Antibody variants against a DUF4406 domain-containing protein

The target was a DUF4406 domain-containing protein, possibly a single domain of it: MNRIYIAGPMSGVPGLNYPEFNSVAKGLRELGYHVENPAENTPPTCGSWEGYMRLAVAQLVTCDEIHMLRGWRQSRGALVEHRLAVDLGLLVSGAPA

The site spanned helices, strands and loops, and the starting antibody Fv was: VH: QVQLVQSGAEVKKPGASVKVSCKAFGYTFTDSLIHWVRQAPGQGLEWVGWINPYNGILRYAQKFQGRVTMTRDTSISTAYMELSRLRSDDTAVYYCARNRLYEKEKFDSWGQGTMVTVSS VL: DIQMTQSPSSVSASVGDRVTIACQASQYYGGKANWYQQRPGKAPQLLIYADDNLQSGVPSRFSGSGSGTDFTLTINSLQPEDFATYYCQQMFAHRATFGGGTKLEIK

Modelled complex:
Amino acid sequence: MNRIYIAGPMSGVPGLNYPEFNSVAKGLRELGYHVENPAENTPPTCGSWEGYMRLAVAQLVTCDEIHMLRGWRQSRGALVEHRLAVDLGLLVSGAPA
Amino acid sequence: QVQLVQSGAEVKKPGASVKVSCKAFGYTFTDSLIHWVRQAPGQGLEWVGWINPYNGILRYAQKFQGRVTMTRDTSISTAYMELSRLRSDDTAVYYCARNRLYEKEKFDSWGQGTMVTVSS
Amino acid sequence: DIQMTQSPSSVSASVGDRVTIACQASQYYGGKANWYQQRPGKAPQLLIYADDNLQSGVPSRFSGSGSGTDFTLTINSLQPEDFATYYCQQMFAHRATFGGGTKLEIK
Repeated sequence: MNRIYIAGPMSGVPGLNYPEFNSVAKGLRELGYHVENPAENTPPTCGSWEGYMRLAVAQLVTCDEIHMLRGWRQSRGALVEHRLAVDLGLLVSGAPA
Repeated sequence: QVQLVQSGAEVKKPGASVKVSCKAFGYTFTDSLIHWVRQAPGQGLEWVGWINPYNGILRYAQKFQGRVTMTRDTSISTAYMELSRLRSDDTAVYYCARNRLYEKEKFDSWGQGTMVTVSS
Repeated sequence: DIQMTQSPSSVSASVGDRVTIACQASQYYGGKANWYQQRPGKAPQLLIYADDNLQSGVPSRFSGSGSGTDFTLTINSLQPEDFATYYCQQMFAHRATFGGGTKLEIK
């Protein structure tokens, strides 16, 4: 079963953009993916951006693919995740750069 | 100039297999996915699957799972689609199409099509 | 599974007319639509990608738009060579889904 990570903007978006993350996660699960959806994560104990990013990277490195939501280039976290995914050779889908 | 050149038309009996080739020119073969799409006479386009020529990873449409095999030979920049246990409703033109990685997802180049006729 | 519903299934129009073709995705995933033209006996050719980007070599009378799950292709001032079948497409995680097609015929 292929594993896919969803990346996109959260902070500064209404509802932390959870509706969009969850809608895409549903679609990917219907296709048979095991989905790593950051909107479903338990917040890190520290609550910091670095804590969220450590969780995100831990999920991402287990994945074969990354799916980019619209607006991802405006997100500091998504830019890091995209760069790492490309360097690790993950298959990239979703919104253009 | 990017070009995808497919093998010639095939006539098969029900129960047989067919293998269609798609040779790529004018770009680095391993930098793009190759999709296969078919079109029955008078009908719309139907996606069959894709292969990543770099590493051989692939996906099939569920309808074709168990009957389709996609392969490639990077030494001659050629992708293959084999469909087994042919039925009369597999009669169609089979196209290959290029989907460049790390760009907007689209089929920006198509092969000329290979007519496969399945008749008893 | 995402389904693409394309309408109308056929259109009769005259040279010089403006035609709009619609597609609707069965669910929202944040994606954009591509549009292909297929002349009789020929392979499809890409016209519009990611809703509104014109593929190189495609005349400017073609345009596209999209919002949510609703997508359109517009052809301004139809020319004789535009009488063909048009397909919308979405890609989701590299899986392709095509609309049923719209045959554009001369009136």

Numbering is sequential along each chain. The site included a helical face within target Glu20 to Leu31, strand residues Glu65, His67 and Leu91 to Ser93, and loops bearing Arg70 and Gly94 to Ala97. All structures and binding effects described here were computed, not measured.

Round 1. Light-chain Tyr28Phe and Arg95Gly were applied to the starting design. Tyr28 had hydrogen-bonded to target Arg70 and, through its backbone, Ser23, while Arg95 lay against target Leu31. The predicted effect was strongly negative. No reliable pose emerged, so contacts could not explain the result.

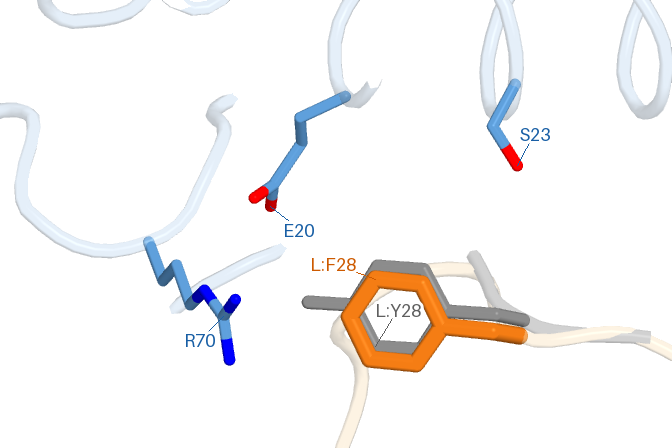
Light-chain Tyr28Phe, overlaid on the earlier pose, with the old side chain gray, the new one orange and target Glu20, Ser23 and Arg70 blue. Throughout, dashed lines are the polar contacts of just the one model drawn; the discussion ignores those that don't recur across predictions.

Round 2. Heavy-chain Arg59His accompanied light-chain Tyr28Phe. Arg59 had touched target Asn2 and Tyr33 and formed a salt bridge with Glu65. The variant was predicted to bind worse. Its placement was uncertain, although a shorter, mostly neutral histidine would probably replace that bridge poorly.

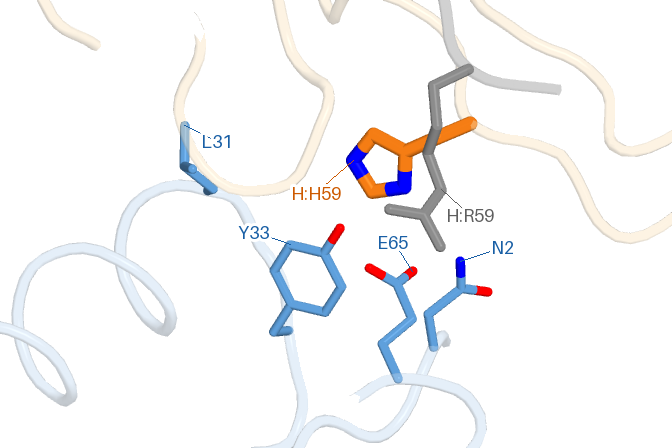
Heavy-chain Arg59His with target Asn2, Leu31, Tyr33 and Glu65.

Round 3. Heavy-chain Glu105Tyr was paired with light-chain Tyr29Phe. Glu105 had rested against target Ser93 and hydrogen-bonded to the Gly94 backbone; Tyr29 only grazed target Val24. The modelled interface deteriorated sharply, and the starting design was kept. Without a trustworthy pose, the cause remained unclear.

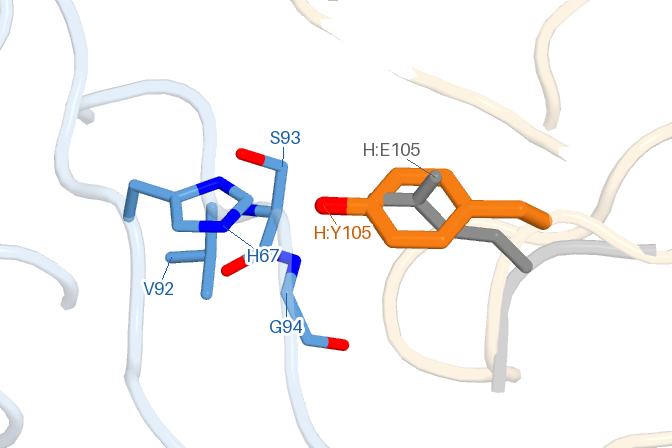
Heavy-chain Glu105Tyr, overlaid on the earlier pose, with target His67, Val92, Ser93 and Gly94.

Round 4. The light chain received Tyr28Lys and Lys32Tyr. Tyr28 had bonded to target Ser23 and Arg70, whereas Lys32 had no stable partner. The modelled interface improved greatly, and this became the working design. Lys28 kept only the backbone bond to Ser23, Tyr32 settled against target Arg70 and Gly94, and light-chain Asp51 gained a salt bridge to Arg70. Replacing a positive charge with an aromatic ring near that arginine plausibly helped, though neither mutation was tested alone.

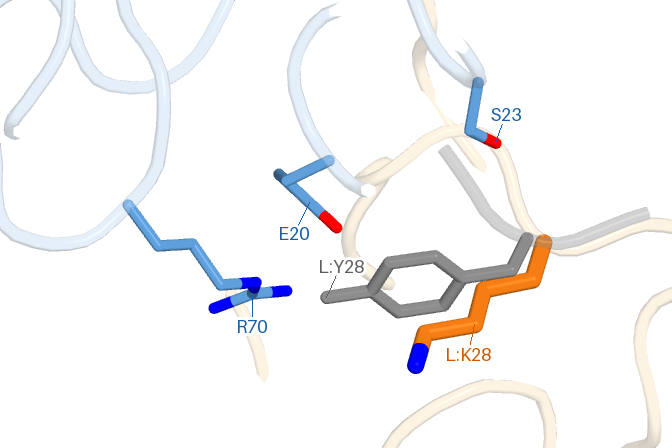
Light-chain Tyr28Lys with target Glu20, Ser23 and Arg70.

Round 5. The sole mutation, heavy-chain Lys104Asp, replaced a lysine lying near the similarly charged target Arg73. The predicted effect was positive, and the mutation was carried forward. Asp104 touched target Pro96 and hydrogen-bonded to the Ala97 backbone. Relief of charge repulsion was a likely reason; the new bond did not persist in later models.

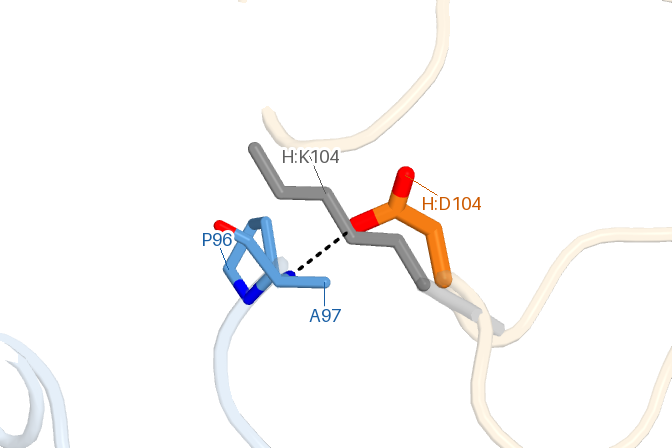
Heavy-chain Lys104Asp with target Pro96 and Ala97.

Round 6. Light-chain Tyr29Asn and Phe92Ala came next. Tyr29 had by now been lying against target Gly27 and hydrogen-bonding to Glu30, while Phe92 nestled among target Val24, Gly27, Leu28, Leu31 and His67. The pair was predicted to bind far worse. Asn29 lost the Glu30 bond, and Ala92 merely brushed Leu31. New polar contacts elsewhere apparently could not compensate for uncovering this largely hydrophobic patch.

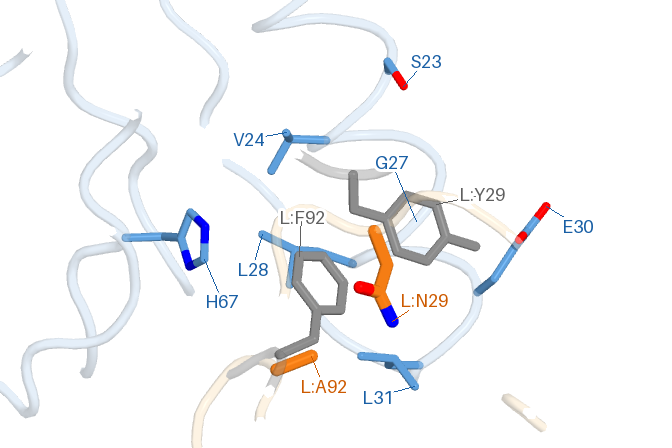
Light-chain Phe92Ala and Tyr29Asn with target Val24, Gly27, Leu28, Glu30, Leu31 and His67.

Round 7. Light-chain Phe92Asp and Arg95Lys changed the ring on that patch and the arginine beside target Leu31. The modelled interface deteriorated greatly. Asp92 scarcely reached Leu31, and Lys95 made no lasting contact. A short, charged side chain was probably ill suited to the nonpolar surface, though the lysine may also have contributed.

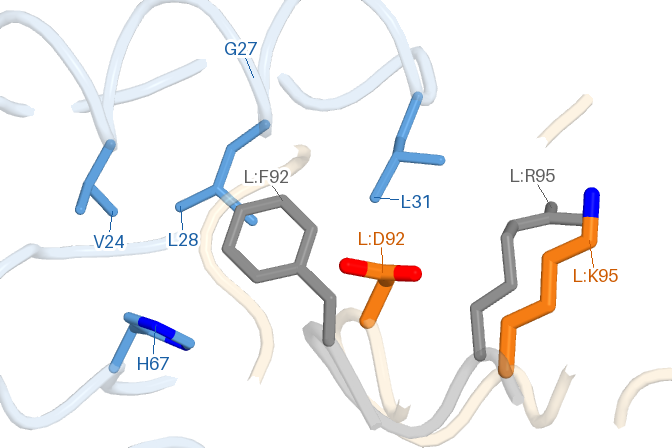
Light-chain Phe92Asp and Arg95Lys with target Val24, Gly27, Leu28, Leu31 and His67.

Round 8. Light-chain Tyr29Glu and Phe92Asn replaced the partner of target Glu30 and the ring covering the hydrophobic patch. A large negative effect was predicted. Glu29 still touched target Gly27 but brought its negative charge close to Glu30, and Asn92 retained only Leu31. Repulsion and lost packing may both have mattered.

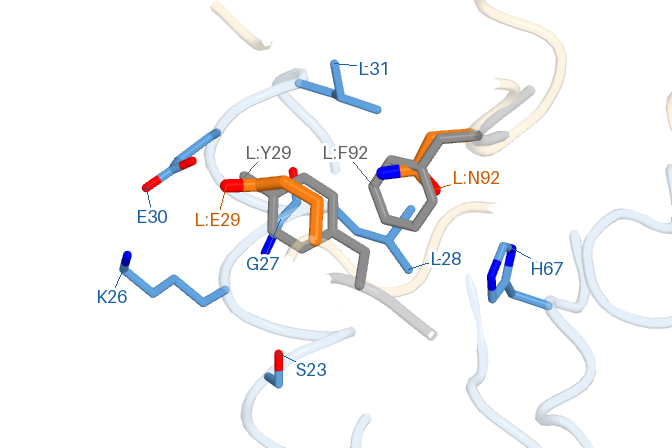
Light-chain Phe92Asn and Tyr29Glu with target Gly27, Leu28, Glu30, Leu31 and His67.

Round 9. Heavy-chain Tyr102Phe was combined with light-chain Phe92Val on the hydrophobic patch. Tyr102 had contacted target Val86 and Val92 and hydrogen-bonded to the Leu90 backbone. This variant was predicted to bind much worse. Phe102 preserved the packing but, lacking a hydroxyl, lost the bond, and the new light-chain valine reached only target Leu31. Hydrophobicity without sufficient size seemed inadequate there, although the two effects were not separated.

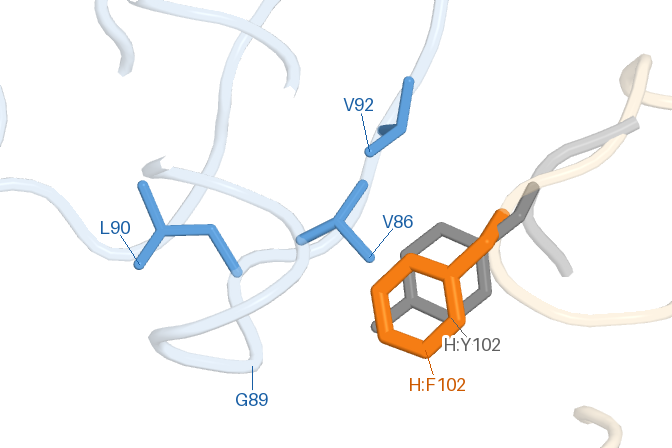
Heavy-chain Tyr102Phe with target Val86, Gly89, Leu90 and Val92.

Round 10. Heavy-chain Ile57Asn came with light-chain Lys28Tyr, a return to the starting residue. Ile57 had no consistent contact, and Lys28 offered a backbone bond to target Ser23. The variant was predicted to bind better and became the working design. Tyr28 lay against target Glu20 and Ser23 and hydrogen-bonded to Glu20. Nearby, light-chain Tyr29 gained packing against target Glu30, and light-chain Gly30 a backbone bond to Arg70. Since Asn57 stayed unengaged, the tyrosine was the likelier contributor.

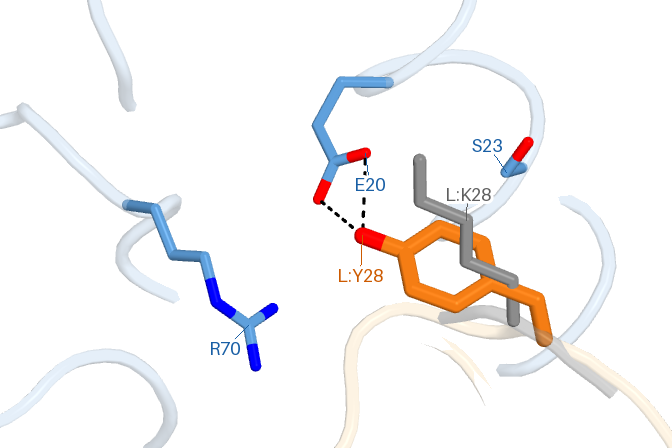
Light-chain Lys28Tyr with target Glu20, Ser23 and Arg70.

Round 11. The mutations were heavy-chain Asn52Tyr and light-chain Ala93Gly. Asn52 had lacked a regular partner, while Ala93 skimmed target Leu28, Leu31, Tyr33, His67 and Ser93. The modelled interface deteriorated markedly. Gly93 made a backbone bond to target Tyr33, and Tyr52 met target Leu91, which heavy-chain Leu33 and light-chain His94 no longer covered. The new ring may have displaced them, or glycine may have loosened its loop.

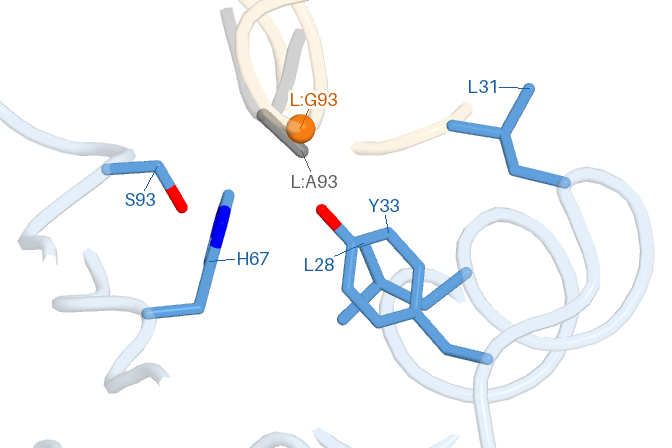
Light-chain Ala93Gly with target Leu28, Leu31, Tyr33, His67 and Ser93.

Round 12. Light-chain Tyr29Arg joined Ala93Gly, at the same lightly engaged alanine. Tyr29 had stretched across target Lys26, Gly27 and Glu30, hydrogen-bonding to the last. The predicted effect was negative. Arg29 formed a salt bridge with Glu30 but approached the positive Lys26, and Gly93 made only faint contacts. Repulsion may have offset the bridge, or the glycine may have been responsible.

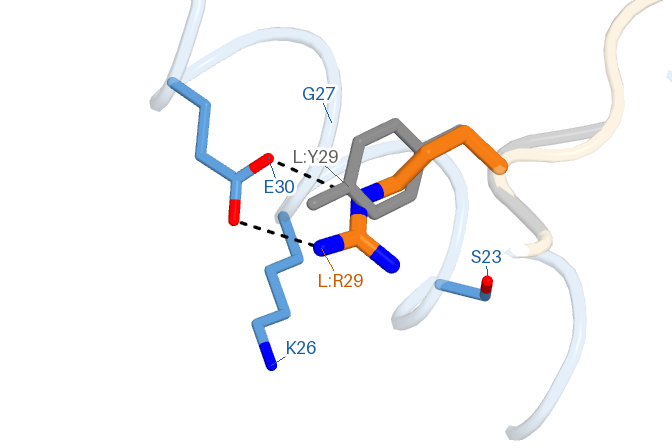
Light-chain Tyr29Arg with target Ser23, Lys26, Gly27 and Glu30.

Round 13. Heavy-chain Leu58Thr was tried with light-chain Phe92Asp. Leu58 had no persistent contact, whereas Phe92 still covered the hydrophobic patch. Predicted binding was far worse. Thr58 remained unengaged, Asp92 touched only target Leu31, and light-chain Tyr29 lost its hold on Glu30. Removal of the phenylalanine was the more plausible cause.

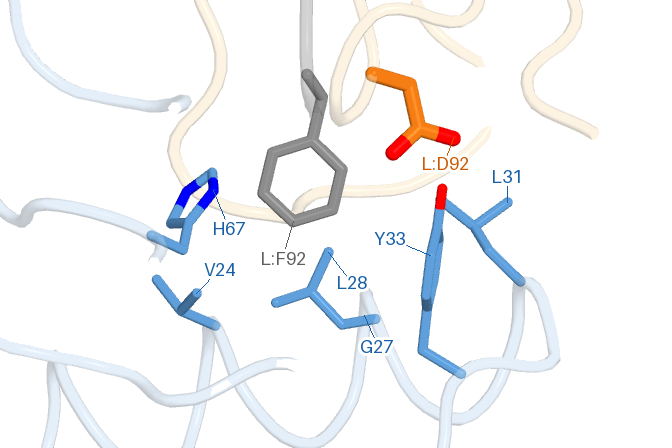
Light-chain Phe92Asp with target Val24, Gly27, Leu28, Leu31, Tyr33 and His67.

Round 14. Heavy-chain Leu101Phe and light-chain Phe92Val altered a leucine that grazed target Leu91 and the ring on the patch. The modelled interface deteriorated. Phe101 leaned on Leu91 while heavy-chain Leu33 lost that contact, the valine kept only target Leu31, and light-chain Tyr29 parted from Glu30. The added ring apparently did not make up for the one removed.

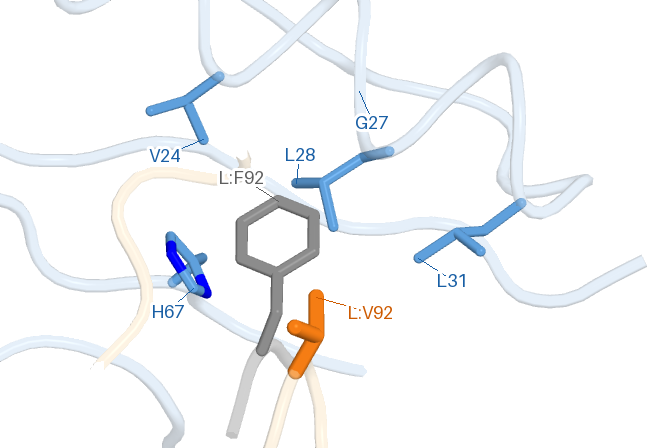
Light-chain Phe92Val with target Val24, Gly27, Leu28, Leu31 and His67.

Round 15. Heavy-chain Asp104Leu and light-chain Arg95Gly replaced residues touching target Pro96 and Leu31, respectively. The predicted effect was strongly negative. Leu104 still met Pro96, but Gly95 lost Leu31, and light-chain Tyr29 again left target Glu30. Arg95Gly also featured in round 1, suggesting that it was costly, although losing the aspartate's charge may have mattered too.

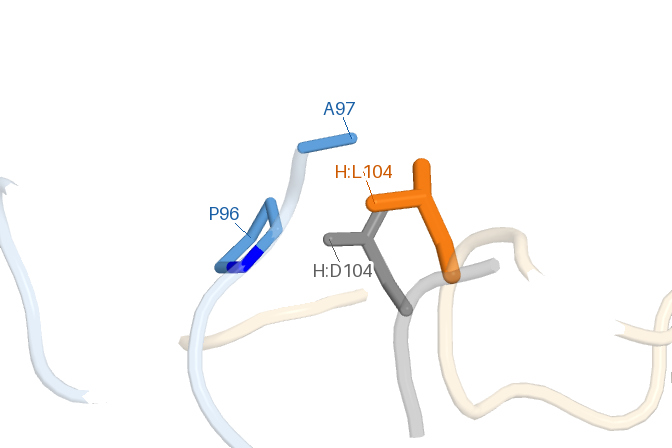
Heavy-chain Asp104Leu with target Pro96 and Ala97.

The working design from round 10 was the best overall: VH: QVQLVQSGAEVKKPGASVKVSCKAFGYTFTDSLIHWVRQAPGQGLEWVGWINPYNGNLRYAQKFQGRVTMTRDTSISTAYMELSRLRSDDTAVYYCARNRLYEDEKFDSWGQGTMVTVSS VL: DIQMTQSPSSVSASVGDRVTIACQASQYYGGYANWYQQRPGKAPQLLIYADDNLQSGVPSRFSGSGSGTDFTLTINSLQPEDFATYYCQQMFAHRATFGGGTKLEIK

It differed from the start by heavy-chain Ile57Asn and Lys104Asp and light-chain Lys32Tyr. Its interface was modelled with confidence, and it was predicted to bind far better than the starting design.

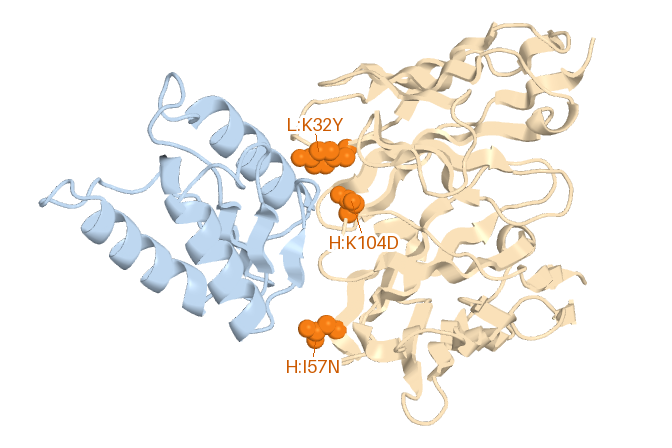
The final complex, with the target pale blue, the binder pale orange and side chains that differ from the start as orange spheres.

The predictions most consistently favored a large aromatic side chain, light-chain Phe92, on the patch around target Leu28 and Leu31. Every smaller replacement fared worse, though each came with another mutation. They also favored light-chain tyrosines at 28, 29 and 32, facing target Glu20, Glu30 and Arg70, and light-chain Arg95 beside Leu31. Light-chain Asp51 paired with target Arg70, while light-chain His94 and heavy-chain Leu33 and Trp50 covered target Leu91; these binder positions were never varied.

On the heavy chain, the predictions favored Asp over Lys at 104, a positive Arg59 opposite target Glu65, and Tyr102 and Glu105 for hydrogen bonds to the target backbone. With the caution due to paired mutations, they argued against glycine at light-chain 93 or 95, either charge at light-chain 29, and positive residues near target Arg70 or Arg73.